# Nanobody edits against a Bordetella type III secretion protein

Target, a type III secretion protein from Bordetella: MMPHTLPSPSLQVRELLQLLAHHYQLQRQWSKTVALLAALDALDAIDSQSLLALALGYLHQGEPRMALVTLDKRALRATPDAAGHLVRAQAMQALNRPDDARQAMRDYMALRAASCASATPP

Starting nanobody (numbered sequentially, not by an antibody scheme): ELQLVESGGGLVQAGGSLTVSCAASGFTFDLDTMHWSRQAPGKERELVATIDSDGLTDYADTVKGRFTISRDNAKNTLYLQMNSLKPEDTAMYYCARDVLIGILIVYWGQGTQVTVSG

Co-folded model of the target and the binder:
Amino acid sequence: MMPHTLPSPSLQVRELLQLLAHHYQLQRQWSKTVALLAALDALDAIDSQSLLALALGYLHQGEPRMALVTLDKRALRATPDAAGHLVRAQAMQALNRPDDARQAMRDYMALRAASCASATPP
Amino acid sequence: ELQLVESGGGLVQAGGSLTVSCAASGFTFDLDTMHWSRQAPGKERELVATIDSDGLTDYADTVKGRFTISRDNAKNTLYLQMNSLKPEDTAMYYCARDVLIGILIVYWGQGTQVTVSG
């Protein structure tokens, strides 16, 4: 078994690496996004926004089970938002779990409906 | 670069039918959700229907059974078929696209007016 303590990057390095990963994500370079964020996840040096990006990256790589594990970790830190529910719905569809996918979509719709009601019209 | 253009609005009598459409251009995304919202004068914007990239749909209770959302991915076009229209359905109808690229970004169209008389 690996030791339970691994060297953690400094706070400044964590911030830089997460910014770099988000850059790769915006460019839709999913393999680079996942490689970087999975390393930070293994070091327990990853923030909630980056966990969402990692879960999405796993979906793009055909790894829906890893996406769910990542979303569950994110959910321990805060109540899931609309984006989290959307990624979960997609993961459940990829796993051929249609009842769970529909429930996640309903959860997404509930949050989007609340957000839509408060939006300023164009 | 990302644009949403609604069309097909107009005047229709109560009990009638109308289809509005939304042409989307710009980025192609694997994980996006499109939806229709509406806003009547003096009221808050209401989410009407949503459809994800895999075709999974959901509807507001106020329109369930009367409205059908669909998308044609080859034409990059979103549709809302509205049947059994009521004066309460009178509103500006907006197309929207929720794009997940690490954060959820919402793009709105300019809207198309649907007026139900009767």

Every structure and binding outcome here comes from computation, not experiment.

## Leu56 to Val

Changing Leu56 to Val in the binder's CDR2 loop is predicted to diminish binding relative to the starting design, which remains the template. Leucine rests against target Ala101, Arg102 and Met105, whereas the variant cannot be placed reliably. The shorter valine may not reach this helix.

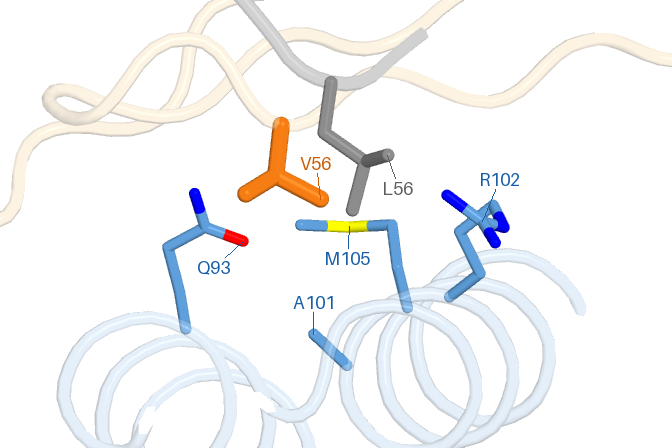
Leu56 to Val, with the old side chain in gray, the new one in orange, and target Gln93, Ala101, Arg102 and Met105 in blue. Only one of the repeated predictions is pictured each time, with dashes for its possible hydrogen bonds; only those that persist from model to model count as bonds in the text.

## Phe29 to Trp

With Phe29 to Trp in CDR1, predicted binding is essentially unchanged. Either ring only grazes target Arg28, so the extra aromatic surface appears to go unused. The template keeps Phe29.

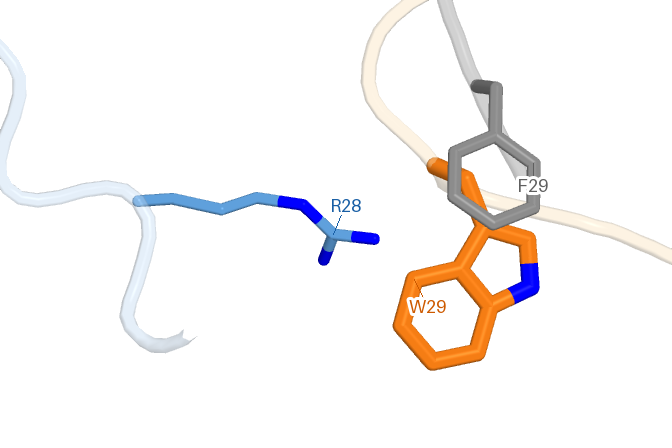
Phe29 to Trp beside target Arg28.

## Thr33 to Val and Asp98 to Glu

Pairing Thr33 to Val in CDR1 with Asp98 to Glu in CDR3 leaves predicted binding about the same. Val33 keeps threonine's contact with target Tyr108 and adds target Leu86, while binder Leu104 picks up target Ala82 and Ala83.

Like aspartate, Glu98 hydrogen-bonds to target Tyr108 and forms a salt bridge with target Arg112. Retaining the carboxylate probably explains why this edit is tolerated. The added contacts bring no net gain, and neither edit is kept.

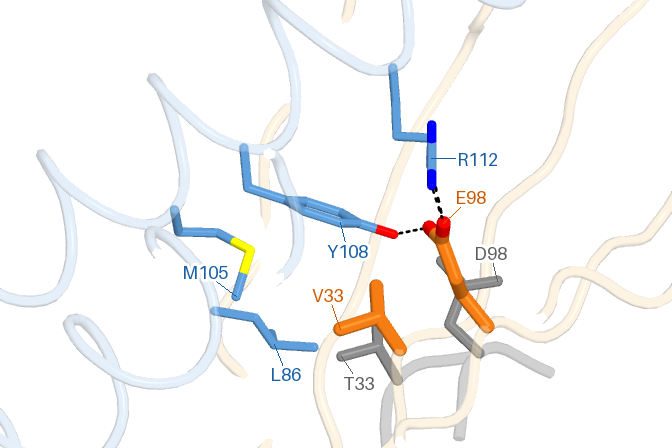
Thr33 to Val and Asp98 to Glu among target Leu86, Met105, Tyr108 and Arg112.

## Asp98 to Tyr and Ile101 to Thr

Together, the CDR3 edits Asp98 to Tyr and Ile101 to Thr are predicted to destabilize the complex severely. The variant has no dependable binding geometry. Ile101 only brushes target Gln25 and Leu26, so losing the charge that pairs with target Arg112 is the likelier cause, although this variant does not separate the edits.

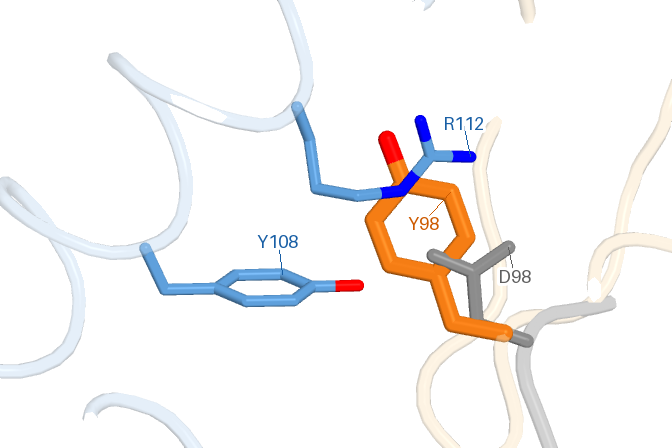
Asp98 to Tyr, overlaid on the template's pose, with target Tyr108 and Arg112.

## Asp58 to Arg

The variant with Asp58 to Arg in CDR2 is expected to be a weaker binder and is dropped. Aspartate lies against target Met109, while the arginine's contacts are uncertain. A longer side chain may fit poorly here, and its positive charge may be unwelcome beside an arginine-rich helix.

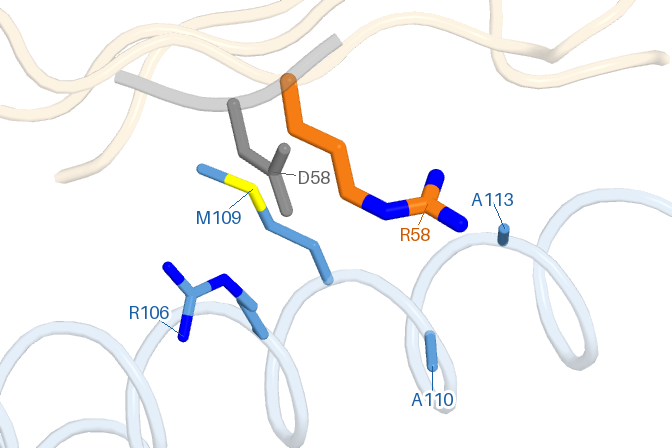
Asp58 to Arg near target Arg106, Met109, Ala110 and Ala113.

## Ile101 to Tyr and Gly102 to Leu

Combining Ile101 to Tyr with Gly102 to Leu in CDR3 reduces predicted binding. Both original residues sit at the edge of the interface, with Gly102 skimming target Gln25, Gln49 and Leu52. No trustworthy placement emerges for the variant. Added bulk may crowd or reshape the loop, but either edit could be responsible.

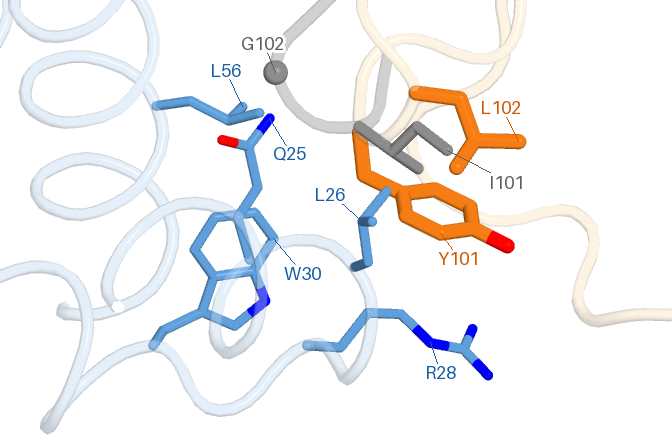
Ile101 to Tyr and Gly102 to Leu with target Gln25, Leu26, Arg28, Trp30 and Leu56.

## Ile103 to Met

Ile103 to Met in CDR3 is about level with the template by the score. Both side chains make only glancing contact with target Gln49, which suggests little depends on this swap. Binder Leu104 gains a contact with target Ala83, but the edit is not adopted.

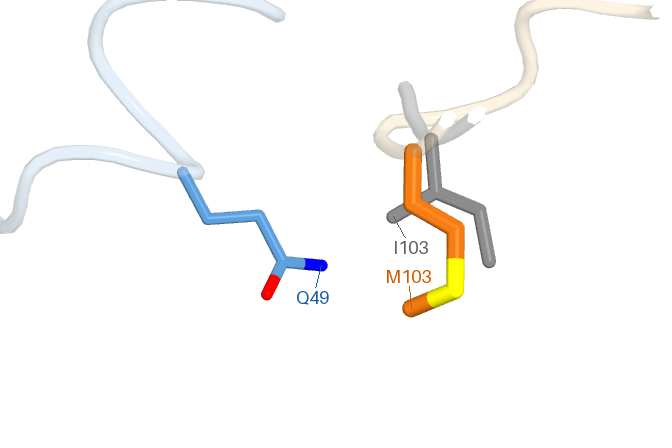
Ile103 to Met next to target Gln49.

## Asp98 to Ile

On its own, Asp98 to Ile is predicted to diminish binding sharply. A hydrocarbon side chain can supply neither the hydrogen bond to target Tyr108 nor the salt bridge to target Arg112, and the variant does not settle convincingly on the target. This single edit points to those polar interactions as an anchor.

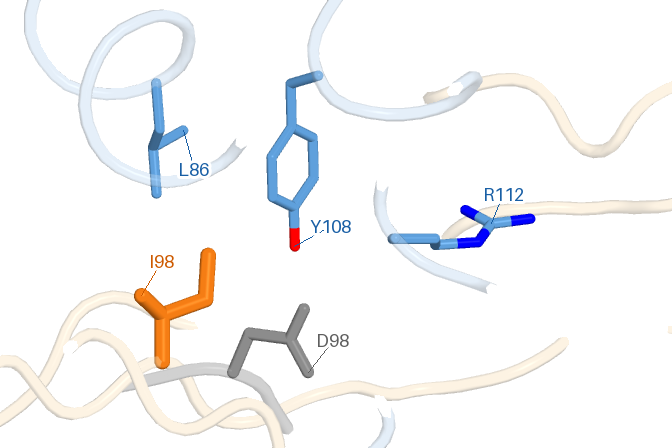
Asp98 to Ile with target Leu86, Tyr108 and Arg112.

## Gly102 to His

Predicted binding is reduced by Gly102 to His in CDR3. Glycine hardly meets the target, and the histidine's position is unreliable, so contacts do not explain the result. Since the variant containing Leu102 also falls behind, the loop may need glycine's small size or backbone freedom.

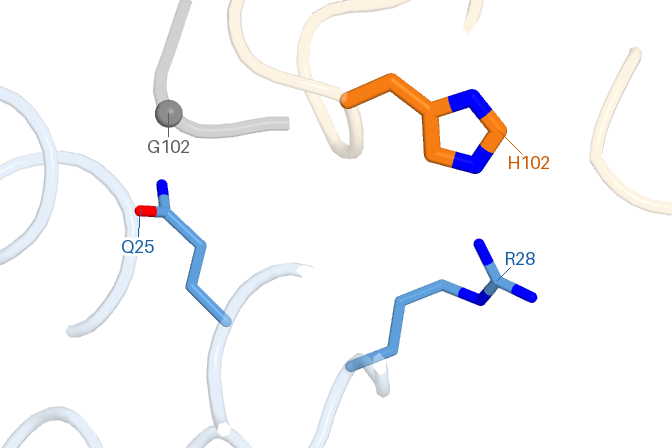
Gly102 to His, superimposed on the template's pose, near target Gln25 and Arg28.

## Leu31 to Trp and Tyr59 to Met

A variant carrying Leu31 to Trp in CDR1 and Tyr59 to Met in CDR2 is inferior by the score. In the template, Leu31 nestles against target Leu56 and Gln90, while Tyr59 scarcely reaches target Met109. The new contacts cannot be assigned. Tryptophan may be too large for the leucine's site, though its effect is not isolated.

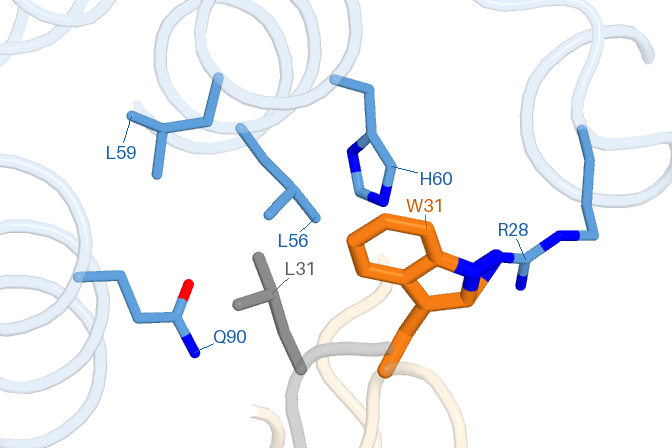
Leu31 to Trp among target Arg28, Leu56, Leu59, His60 and Gln90.

## Leu31 to Gln

Leu31 to Gln is predicted to destabilize the complex, so leucine stays. The variant's bound arrangement is uncertain, but a polar amide is plausibly a poorer partner for target Leu56. Taken with the tryptophan variant, this suggests a preference for a medium-sized hydrophobic side chain.

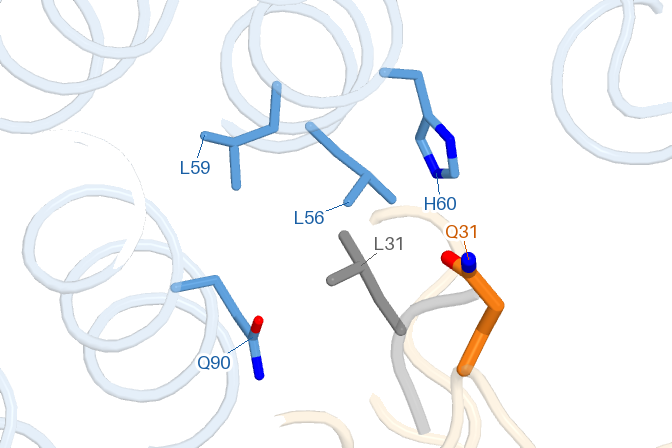
Leu31 to Gln, laid over the template's pose, with target Leu56, Leu59, His60 and Gln90.

## Phe29 to Trp and Asp58 to Trp

Making both Phe29 to Trp and Asp58 to Trp is expected to give a weaker binder. The variant is too poorly defined to show what replaces the contact between Asp58 and target Met109. Because Phe29 to Trp alone is neutral, suspicion falls on position 58, where tryptophan, like arginine, adds bulk and removes a negative charge.

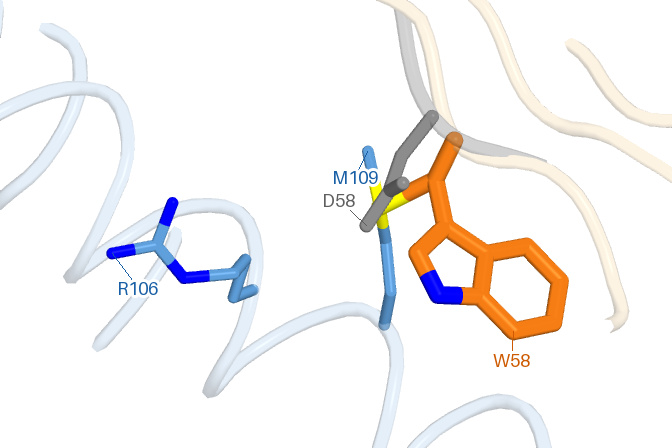
Asp58 to Trp beside target Arg106 and Met109.

## Asp52 to Asn

Asp52 to Asn in CDR2 is predicted to boost binding, and this variant becomes the template. Asparagine stays against target Met105 but gives up aspartate's hydrogen bond to target Gln90, while binder Leu31 gains contact with target Val87. A neutral amide may cost less to bury beside methionine than a carboxylate does, outweighing the lost bond.

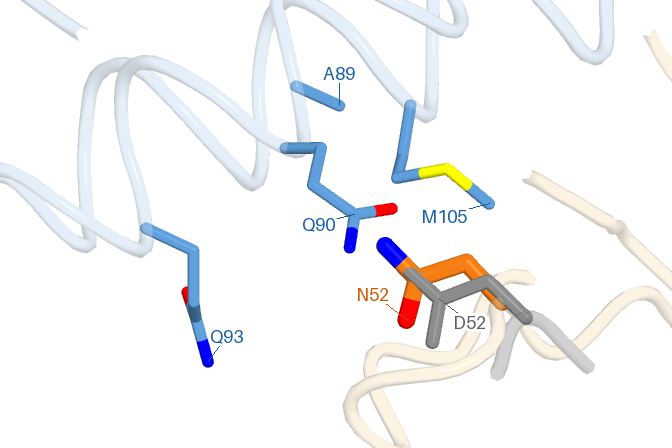
Asp52 to Asn with target Ala89, Gln90, Gln93 and Met105.

## Asp30 to Ser

Against the Asn52 template, Asp30 to Ser in CDR1 reduces predicted binding. Aspartate here forms a salt bridge with target Arg28 and leans on target His60. The variant cannot be positioned with confidence, but serine is uncharged, making the lost ion pair a likely cause.

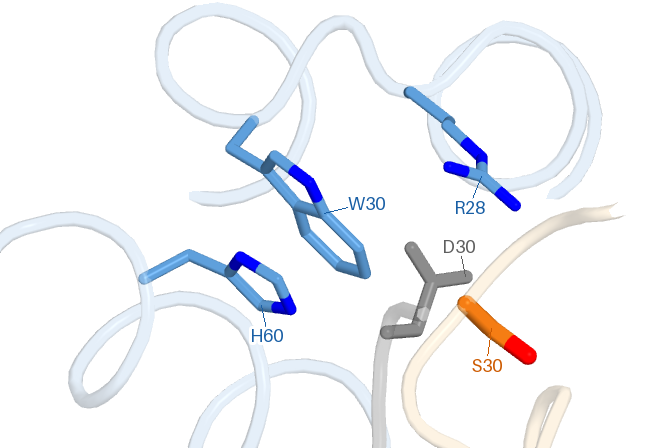
Asp30 to Ser near target Arg28, Trp30 and His60.

## Leu56 to Ile and Asp98 to Pro

With binder Leu56 to Ile and Asp98 to Pro, the variant is far inferior by the score. No credible complex shows whether isoleucine keeps leucine's contacts with target Ala101, Arg102 and Met105. Proline removes the carboxylate that engages target Tyr108 and Arg112 and may also distort CDR3. That could account for the drop, although Ile56, branched near the backbone like valine, may contribute.

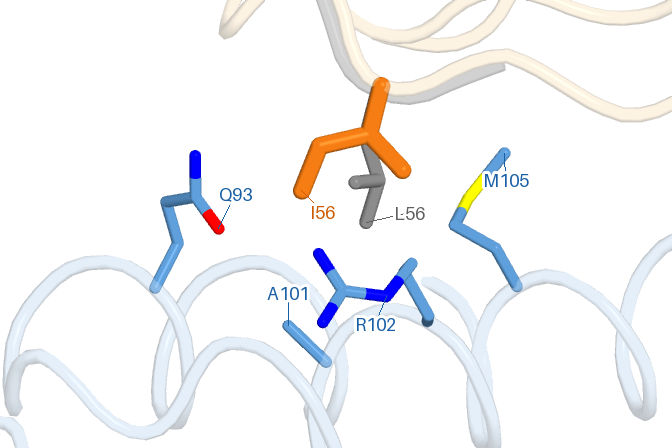
Leu56 to Ile, overlaid on the template's pose, with target Gln93, Ala101, Arg102 and Met105.

## Asp98 to Trp

Asp98 to Trp is expected to yield a much weaker binder. Its placement is unresolved, and an indole ring cannot replace the salt bridge to target Arg112. Aromatic, aliphatic and proline replacements all accompany large losses, which implicates the missing acid more than any particular shape.

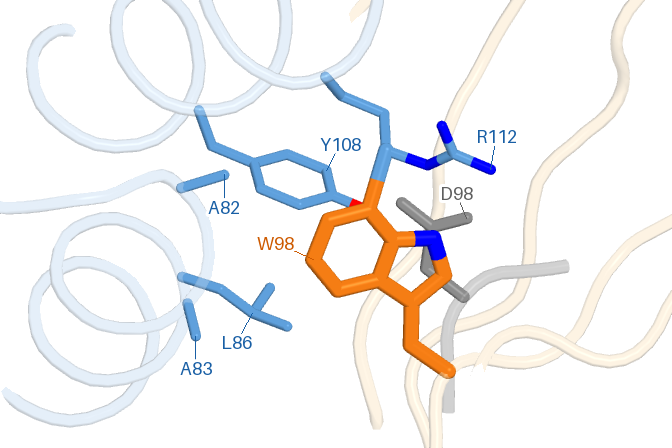
Asp98 to Trp among target Ala82, Ala83, Leu86, Tyr108 and Arg112.

## Asp54 to Gly

Asp54 to Gly in CDR2 is predicted to stabilize the complex, and it joins Asn52 in the template. Aspartate sits against target Gln90 and Gln93, whereas glycine hydrogen-bonds to Gln93 through its backbone. Removing the side chain may let the loop fit the helix more comfortably.

Contacts also shift elsewhere. Binder Asp30 gains a hydrogen bond to target Gln25 and trades its packing against target His60 for target Trp30 and Leu56. In the binder's framework, Arg45 loses contact with target Cys116, and Leu47 with target Arg112.

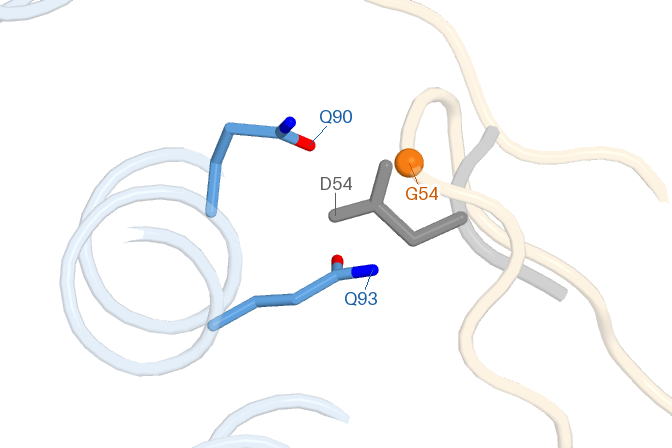
Asp54 to Gly beside target Gln90 and Gln93.

## Leu56 to Asn

Predicted binding is greatly reduced by changing binder Leu56 to Asn. Asparagine makes a hydrogen bond to target Gln93 but abandons leucine's packing against target Ala101 and Arg102. Hydrogen bonds from binder Asn52 to target Gln93, the Thr57 backbone to target Arg102, and Asp30 to target Gln25 also disappear.

Added framework contacts with target Arg112, Ala113 and Cys116 do not compensate. Alongside the valine and isoleucine variants, this suggests that both leucine's shape and its nonpolar character matter.

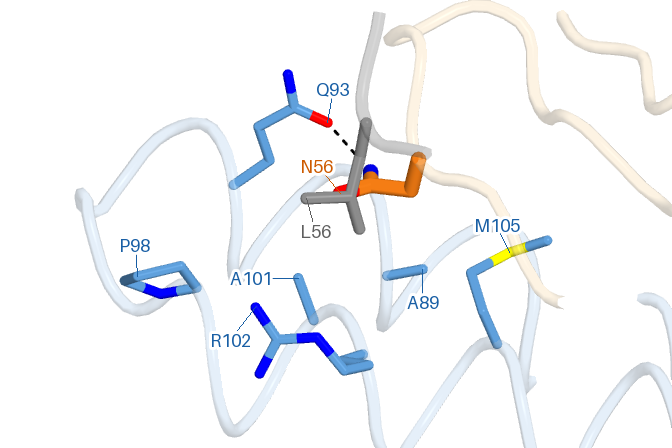
Leu56 to Asn with target Ala89, Gln93, Pro98, Ala101, Arg102 and Met105.

## Ser53 to Gly and Ile101 to Val

The variant with Ser53 to Gly in CDR2 and Ile101 to Val in CDR3 is superior by the score, and both edits are kept. Position 53 only grazes target Gln90 before and after. Val101 still brushes target Leu26 but no longer target Arg28. Binder His35 loses packing against target Arg112, and binder Trp108 against target Pro122. These contacts do not explain the gain, and neither edit can be credited alone.

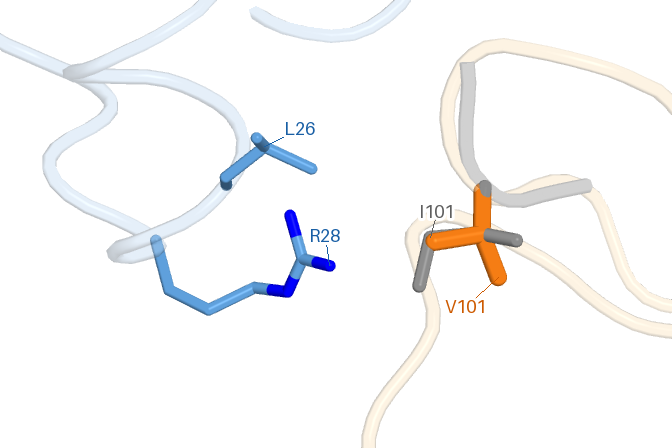
Ile101 to Val near target Leu26 and Arg28.

## Asp52 to Asn, Ser53 to Gly, Asp54 to Gly and Ile101 to Val combined

The best design overall carries these four edits: ELQLVESGGGLVQAGGSLTVSCAASGFTFDLDTMHWSRQAPGKERELVATINGGGLTDYADTVKGRFTISRDNAKNTLYLQMNSLKPEDTAMYYCARDVLVGILIVYWGQGTQVTVSG

It is expected to be a much stronger binder than the starting nanobody, although its modelled interface is only moderately confident.

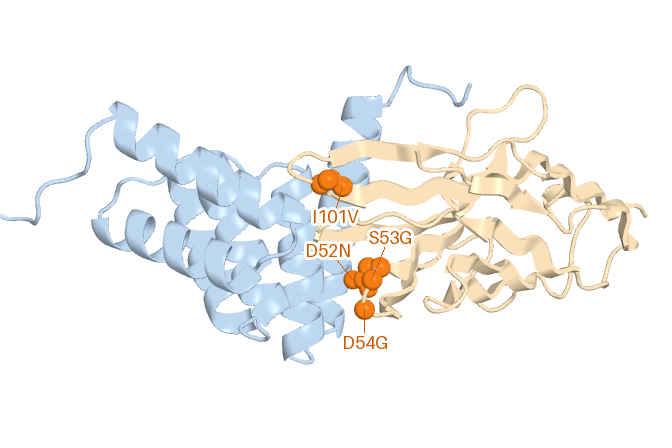
The whole final complex, with the target in pale blue, the binder in pale orange and side chains that differ from the start as orange spheres.

## What this target wants from a binder

The predictions most clearly favor an acid at binder position 98, facing target Tyr108 and Arg112. Aspartate serves, and glutamate is tolerated alongside Val33. They also favor binder Asp30 and Asp58, which pair with target Arg28 and Arg106 in the final model.

Leucine is the preferred side chain at two packing sites. Binder Leu31 fits against target Leu56, Leu86, Val87 and Gln90, and binder Leu56 covers target Gln93, Pro98, Ala101 and Arg102. Near target Gln90 and Gln93, the models prefer neutral Asn52 and Gly54 to aspartates in the binder. Gly53 and Val101 are supported only as a pair.

The predictions argue against removing the acids at binder positions 30, 58 and especially 98, making either leucine polar, shortening binder Leu56, or putting a bulky side chain in place of Gly102.